A phenylalanine lay amid the target's helical binding site, touched by two helices of the starting binder. The target was a GntR C-terminal domain-containing protein from Halomonas, and the binder was an 80-residue, three-helix minibinder. Structures and outcomes alike were computed: a prediction, not an assay, decided each verdict.

Target: MIPQLVREIYAFRYSAEPVVAGLAALAAQAEDIDQLENAFAGMQSTAGSVDSRAEHAEYDVAFHDAAYRASHNLVWRQMGHLLRPSIMALVHRSQHRTDTLDDSLARHRQVLEAIRNRDVNAAENAAREVLRRTATDLGIVSQ

Starting binder: GRPNSPRGRARRRMKKILRQGIPVLEKLIKIFSLLAAILDGEATEAEKEILAFVPDPETLRQYAEEAKALLATFEALYAQ

Predicted structure:
């Protein structure tokens, strides 16, 4: 159950989240940018300690939810809302990481900056790169 | 429309996204409903501790209803 659901959520996210990030680059308002920045700052502040890994995961999930919300598309905002508690539950069960958090932060910063800069293609590409590395960290075959 | 046109490629991309989202929503409905039932029932203290990060049963039922509504939307959009 859990491994199949993880793969299905990942496959959906890999296809959808680049589109969502591109829409966010077009539609984000100042409050949306603030929410993304706050989530990223939380990820950054919790990246340096093993004791903070659960908090870091919460900020990571919050960052992705904020991207869905920034799209201002009712379907995507609703999907992001429903995915958040499920991804949080799965992240609490999986705490293995194969990448440094500095590299992960750099990839998430690229998403944030592309959205701030209103660069649709950069936002799509940056979101895809985050998800490609997420597959490796979860032990799913990379695409 | 022509399947290889820009409009056709965008349509196929969206249909893939919707198709991938349907089983996710179906499983979320089941999981939210099951967790609500477990928390309403005679869950052990160990089970409650593992589930401490999940919402209360009424919120989980609301999530299940929201997921059902979104699933219907995905199915309708996919059928277009």
């Amino acid at each position: 159950m859990i491994p199949q659901l993880v793969r299905e959520i990942y496959a959906f996210r890999y296809s959808a989240e680049p589109v969502v990030a591109g829409l966010a680059a077009l539609a984000a308002q100042a409050e949306d940018i603030d929410q993304l920045e706050n989530a990223f700052a939380g990820m950054q502040s919790t990246a340096g300690s093993v004791d903070s890994r659960a908090e870091h995961a919460e900020y990571d999930v919050a960052f992705h939810d904020a991207a869905y919300r920034a799209s201002h598309n009712l379907v995507w905002r609703q999907m992001g809302h429903l995915l958040r508690p499920s991804i949080m539950a799965l992240v609490h069960r999986s705490q293995h990481r194969t990448d440094t958090l500095d590299d992960s932060l750099a990839r998430h910063r690229q998403v944030l900056e592309a959205i701030r800069n209103r660069d649709v293609n950069a936002a799509e590409n940056a979101a895809r790169e985050v998800l490609r590395r997420t597959a490796t960290d979860l032990g799913i075959v990379s695409q | 429309g022509r399947p290889n046109s820009p409009r056709g490629r965008a349509r196929r991309r969206m249909k893939k996204i919707l198709r991938q989202g349907i089983p996710v929503l179906e499983k979320l409905i089941k999981i939210f409903s099951l967790l609500a039932a477990i928390l309403d029932g005679e869950a052990t203290e160990a089970e409650k501790e593992i589930l401490a990060f999940v919402p209360d049963p009424e919120t989980l039922r609301q999530y299940a209803e929201e997921a059902k509504a979104l699933l219907a939307t995905f199915e309708a959009l996919y059928a277009q």

That phenylalanine, Phe12, met Ile17 and Gln20 of the binder's first helix and Phe74 of its third. Each mutant was compared with the parent sequence, meaning the best design up to that point.

## Mutant 1: P23K

Following P23K, the complex showed greatly impaired predicted binding. Pro23, in the binder's first helix, had only grazed target Glu8, and lysine found no lasting partner. Further away, binder Arg13 lost its contact with target Val19 and its salt bridge to Glu124. Proline can bend a helix, so replacing it may have changed how this one lay along the target.

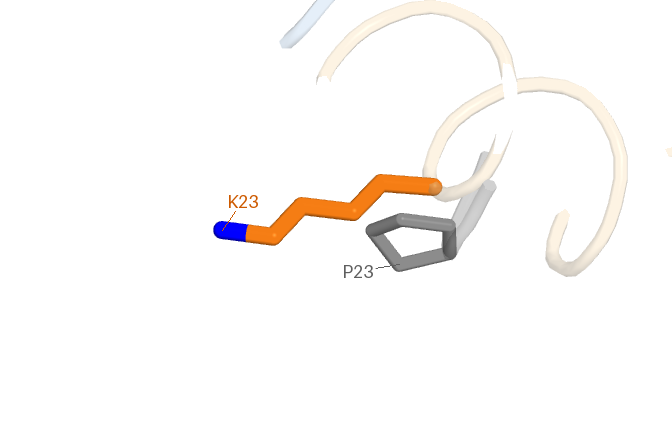
P23K, with the old binder laid onto the new pose and no target residue near enough to draw; close-ups show old side chains in gray, new ones in orange and target residues in blue. Each close-up shows one of several predicted models, with close polar atoms joined by dashes; the text goes by what most predictions agree on, which may be fewer bonds.

## Mutant 2: R13Y

Against the target, the R13Y mutant was predicted to perform far worse than the parent sequence. Arg13, in the binder's first helix, had rested against target Val19 and paired with Glu124, close to the like-charged Arg128. The mutant could not be placed reliably, so its contacts were unknown. A rigid aromatic ring may have fitted poorly where a flexible chain had lain.

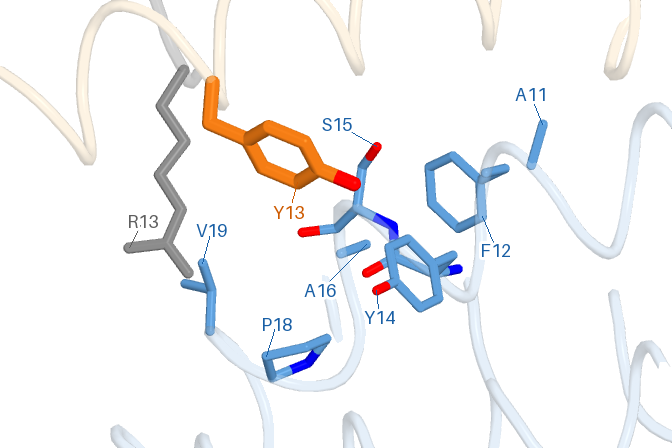
R13Y laid onto the earlier design's pose, with target residues including Ser15, Pro18 and Val19.

## Mutant 3: F53H+E75K

The binder received F53H+E75K, and the predicted outcome was an improvement. Phe53, in its second helix, had leaned on target Ala89 and His92, whereas histidine made no consistent contact at this stage. Position 75, in the third helix, had no stable partner before or after. The contacts did not explain the gain, and neither mutation could be credited alone. Both were carried forward.

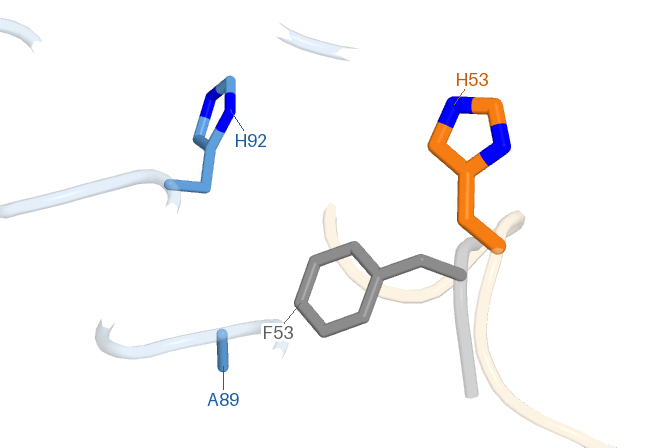
F53H with target Ala89 and His92.

## Mutant 4: F32W+L60G

F32W+L60G strengthened predicted binding. In the binder's first helix, Phe32 had scarcely reached target Leu82, while the larger tryptophan settled against it. Position 60, in the third helix, held no lasting contact either way. The second helix also engaged: binder Ala46 met target Pro3, binder Ile50 met target Leu5, and binder Glu49 formed a salt bridge with target Arg93.

Better cover of a hydrophobic leucine and a repositioned second helix may both have helped, although the mutations were not tested separately. The pair joined the parent sequence.

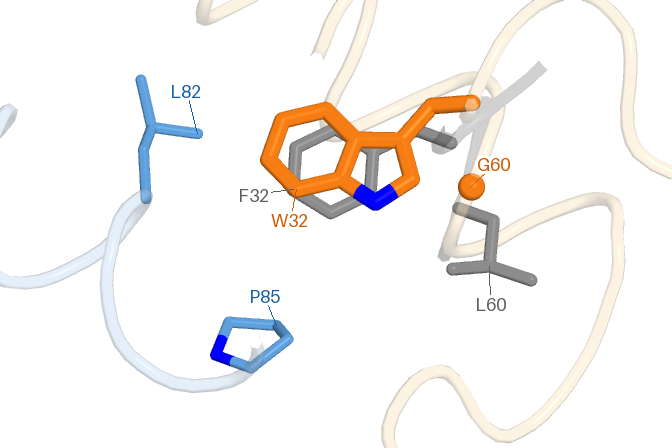
F32W+L60G with target Leu82 and Pro85.

## Mutant 5: K27L+L28I

The computed verdict on K27L+L28I was strongly detrimental. Lys27, in the binder's first helix, had lain across target Leu5 and Glu8, forming a salt bridge with the latter. Leucine kept only Leu5, and neighboring position 28 remained a marginal contact. Binder Met14, Trp32 and Ile50 also lost their respective contacts with target Trp76, Leu82 and Leu5, despite gains elsewhere. Removing the charge opposite Glu8 was a plausible cause, though the branched isoleucine could also have disturbed the helix.

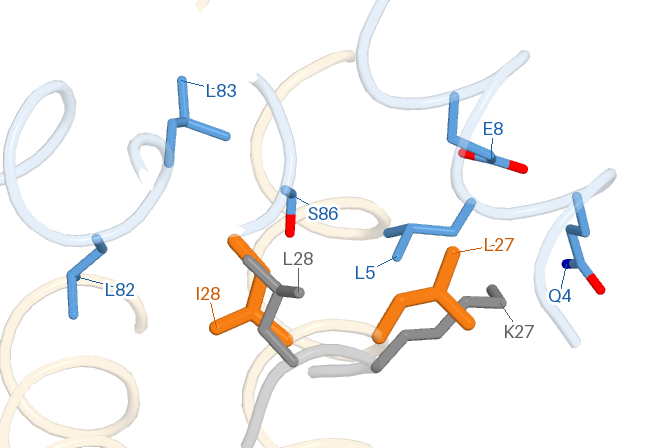
K27L+L28I with target Leu5, Glu8, Leu82, Leu83 and Ser86.

## Mutant 6: V24A+E49M

With V24A+E49M introduced, predicted affinity fell sharply. Binder Val24, in the first helix, had nestled against target Glu8 and Ile9, and binder Glu49, in the second, had paired with target Arg93. No dependable arrangement of the mutant complex emerged. Alanine may have left a gap, and methionine could not form a salt bridge, but their effects could not be separated here.

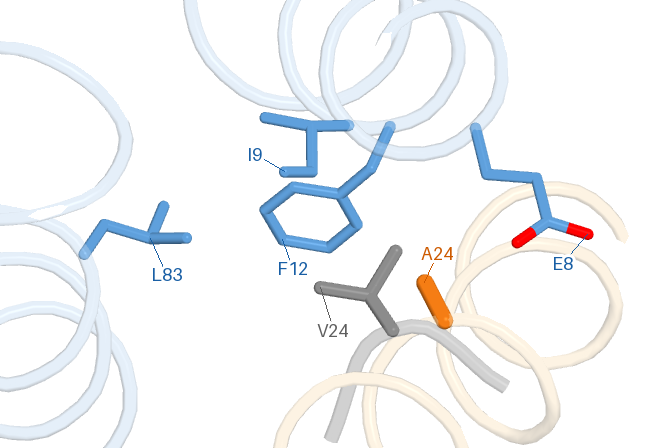
V24A laid onto the earlier design's pose, with target Glu8, Ile9, Phe12 and Leu83.

## Mutant 7: E66V+L70M

Following E66V+L70M, modelled binding was severely impaired. In the binder's third helix, Glu66 had hydrogen-bonded to target His81 and touched Leu82, while binder Leu70 had covered target Gln78, Met79 and Leu82. The mutant's placement was too uncertain to assign new contacts. Valine lacks a hydrogen-bonding side chain and suits helices less well than glutamate, which may have contributed.

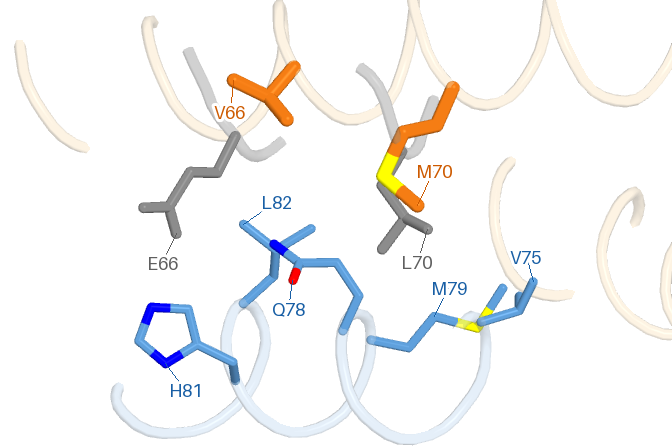
E66V+L70M with target Gln78, Met79, His81 and Leu82.

## Mutant 8: Q20M+G21M

The Q20M+G21M mutant performed far worse than the parent sequence in the prediction. In the binder's first helix, Met20 kept glutamine's contacts with target Ala11 and Phe12 but touched Ser15 without the former hydrogen bond. Binder Gly21 had only brushed target Phe12, whereas methionine pressed against Phe12, Trp76 and Met79.

Meanwhile, binder Val24 lost target Ile9, and binder Phe74 lost target Phe12. The added bulk may have wedged apart a close fit, creating contacts at the expense of existing ones.

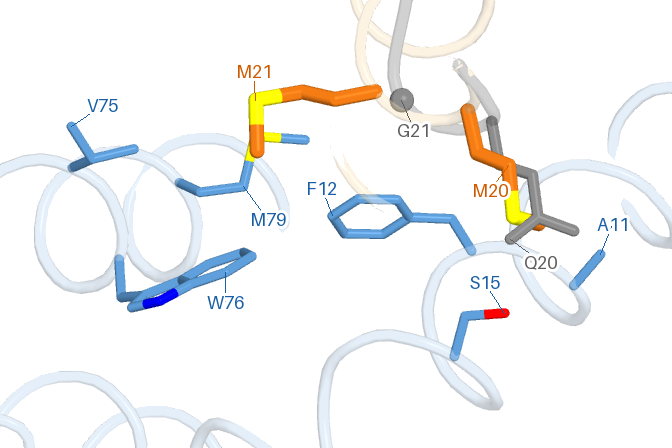
Q20M+G21M with target Ala11, Phe12, Ser15, Trp76 and Met79.

## Mutant 9: I38G

The next change was I38G, and the computed result was better binding. This binder loop position had no persistent target contact with either residue, so the contacts offered no explanation. Glycine may have eased the turn between the first two helices. I38G was carried into the parent sequence.

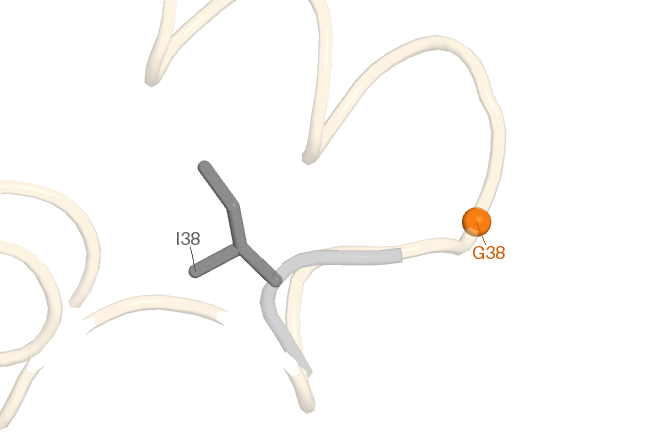
I38G, with the old binder laid onto the new pose and no target residue near enough to draw.

## Mutant 10: R13V+I50L

R13V+I50L left predicted binding about unchanged. Binder Val13 gave up the salt bridge to target Glu124 and only skimmed Val19, but it also removed a positive charge near Arg128. In the second helix, binder position 50 kept target Leu5 and Ser86 while exchanging Pro85 for Ala89. Unless leucine compensated, the salt bridge was dispensable, suggesting that tyrosine's shape had been the trouble in R13Y. Neither mutation was kept.

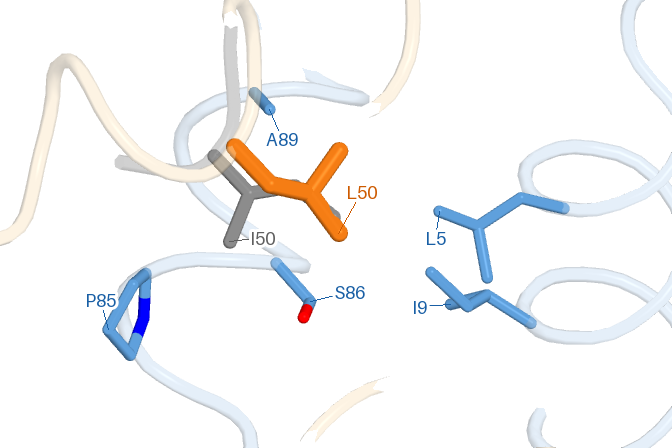
I50L with target Leu5, Pro85, Ser86 and Ala89.

## Mutant 11: K27R+A67G

The computed verdict on K27R+A67G was neutral. Binder Arg27 reproduced lysine's contacts with target Leu5 and Glu8, including the salt bridge. Position 67, in the binder's third helix, stayed at the fringe of target Leu82. Either long, positive side chain seemed able to serve opposite Glu8, and the parent sequence stood.

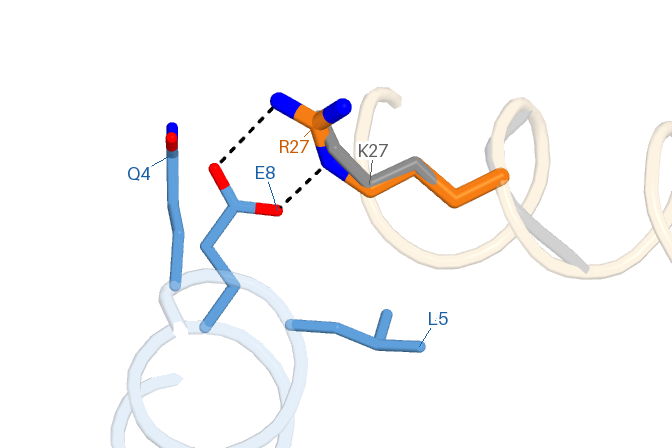
K27R with target Gln4, Leu5 and Glu8.

## Mutant 12: A67V

With A67V introduced, predicted affinity held steady. Valine made fuller contact with target Leu82 than alanine had, and binder Glu66 gained a hydrogen bond to target Gln78. However, binder Trp32 shifted from target Leu82 to Pro85. One hydrophobic contact apparently replaced another, and the mutation was not retained.

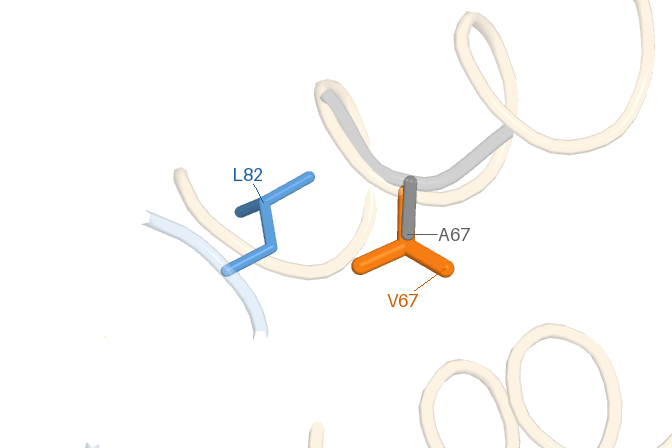
A67V with target Leu82.

## Mutant 13: E66G+F74I

Following E66G+F74I, the complex showed impaired predicted binding. In the binder's third helix, Gly66 lost the hydrogen bond to target His81. Binder Phe74 had spanned target Phe12, Val75 and Met79, but isoleucine only grazed Met79. The binder's first helix also rearranged its contacts, with Leu18 gaining target Val75 and Trp76 and binder Ile17 losing target Phe12. Both new residues probably lacked the reach of the originals, though either could have driven the decline.

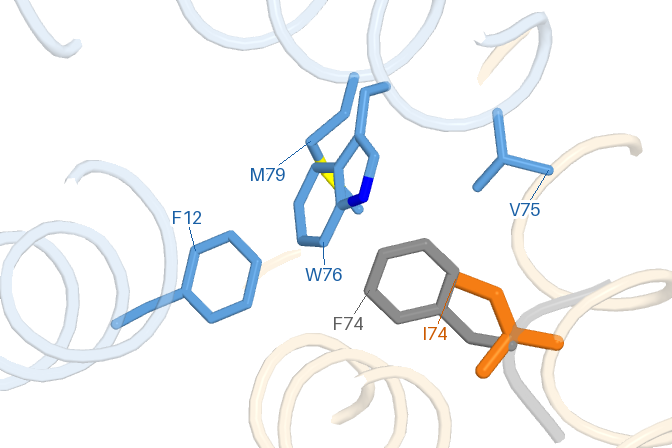
F74I with target Phe12, Val75, Trp76 and Met79.

## Mutant 14: Q20L+I50L

Against the target, Q20L+I50L was predicted to perform on par with the parent sequence. Binder Leu20 stayed against target Ala11 and Phe12 without bonding to Ser15, and binder Leu50 again traded target Pro85 for Ala89. The hydrogen bond thus appeared optional, which pointed toward crowding at position 21 in the earlier methionine pair. The parent sequence was retained.

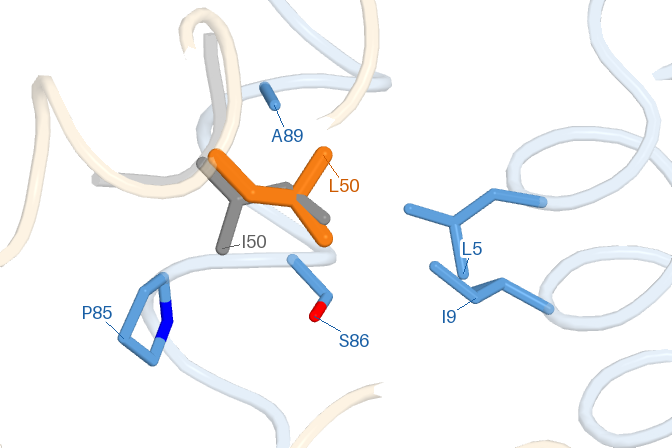
I50L with target Leu5, Ile9, Pro85, Ser86 and Ala89.

## Mutant 15: A46R+L70P

The binder received A46R+L70P, and the predicted outcome was a decline. Arg46, in its second helix, kept alanine's contact with target Pro3 but brought a positive charge near Arg93. Binder Pro70 held target Gln78 while losing Met79 and Leu82. Charge repulsion, a proline distorting the third helix, or both could have been responsible.

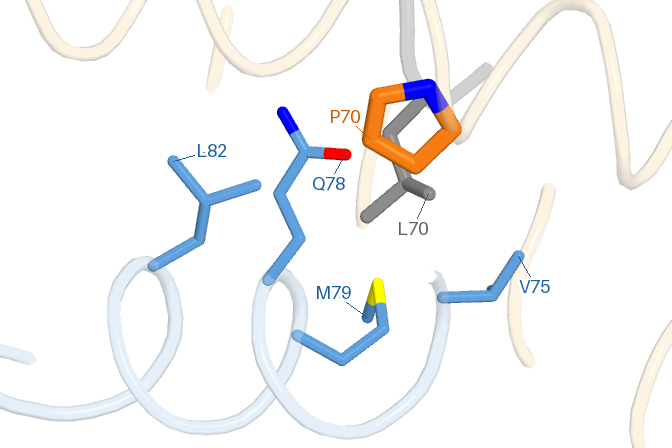
L70P with target Val75, Gln78, Met79 and Leu82.

## Mutant 16: L70E

L70E left modelled binding essentially unchanged. Glutamate preserved leucine's contacts with target Gln78 and Leu82, and replaced the packing against Met79 with a hydrogen bond to its backbone. Its carbon stem and polar tip apparently made an even substitute, so this position did not seem to require a strictly hydrophobic residue. The parent sequence kept leucine.

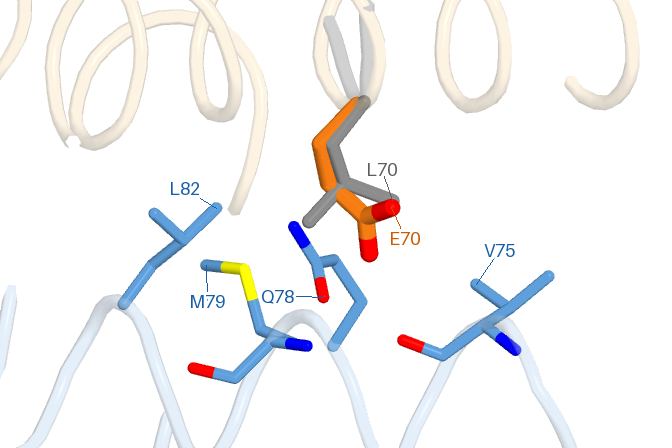
L70E with target Val75, Gln78, Met79 and Leu82.

## Mutant 17: I17H+L70I

The prediction judged I17H+L70I highly detrimental. Ile17, in the binder's first helix, had sat among target Phe12, Ser15, Ala16, Val19 and Trp76. Histidine hydrogen-bonded to Ser15 but lost Phe12 and Val19. Binder Ile70 no longer reached target Leu82, and binder Met14 left target Trp76. A polar ring probably suited the largely hydrophobic pocket poorly, although L70I may have shared the cost.

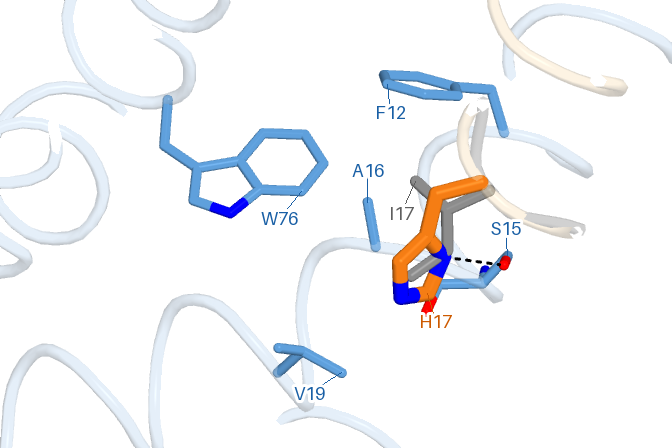
I17H with target Phe12, Ser15, Ala16, Val19 and Trp76.

## Mutant 18: L28F+E49K

With L28F+E49K introduced, computed affinity stayed level. Binder Phe28 lay against target Leu82, Leu83 and Ser86, which leucine had hardly reached. Binder Lys49 replaced the salt bridge to target Arg93 with a meeting of like charges. Better packing may have offset repulsion, or neither change mattered much. The pair was not carried forward.

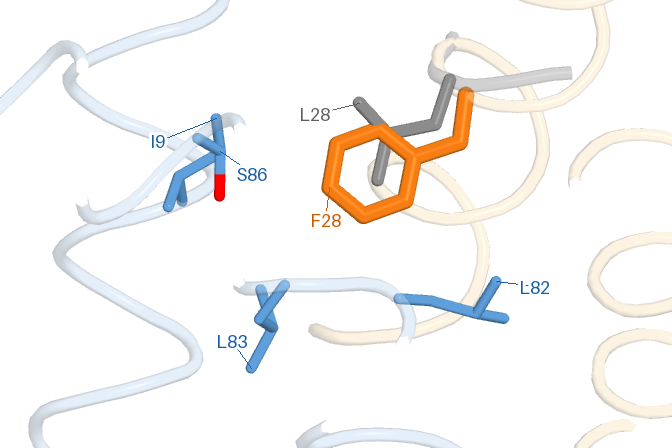
L28F with target Ile9, Leu82, Leu83 and Ser86.

## The resulting design

Best sequence overall: GRPNSPRGRARRRMKKILRQGIPVLEKLIKIWSLLAAGLDGEATEAEKEILAHVPDPETGRQYAEEAKALLATFKALYAQ

This design carried F32W+I38G+F53H+L60G+E75K and was predicted to bind far better than the start, with a confidently modelled interface. Of the changed binder residues, only Trp32 and His53 steadily touched the target, the former at Leu82 and the latter, by then, at Pro85, Met88 and Ala89.

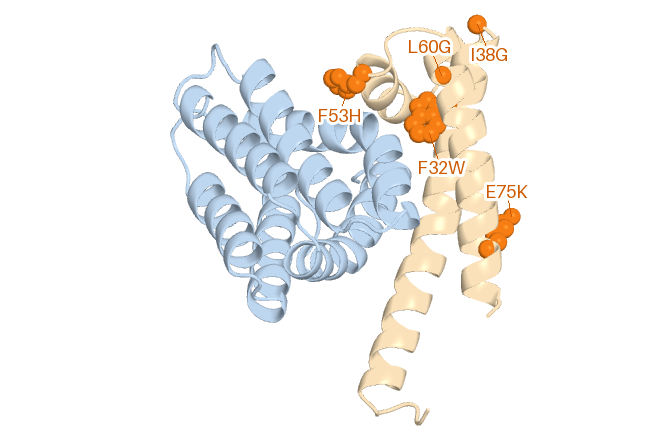
The whole final complex, with the target in pale blue, the binder in pale orange and side chains that differ from the start as orange spheres.

The predictions favored hydrophobic cover of the target's Phe12, Trp76, Met79 and Leu82. Although many mutations came in pairs, the binder's first helix appeared to need a nonpolar Ile17, a small Gly21, Pro23 and the modest bulk of Val24, with lysine or arginine at 27 facing target Glu8. The favored third helix had an aromatic Phe74 and a hydrogen-bonding Glu66 opposite target His81. Binder Trp32 and the second helix extended the interface, while binder positions 13, 20, 50, 67 and 70 each tolerated some substitution.

The predictions disfavored tyrosine at binder position 13 and lysine at 23. Less certainly, they argued against a polar ring at 17, bulk at 21, loss of charge at 27, smaller side chains at 24, 66 and 74, and proline at 70. Extra contacts alone were not enough: the favored designs preserved the close fit around target Phe12 and made their changes away from it.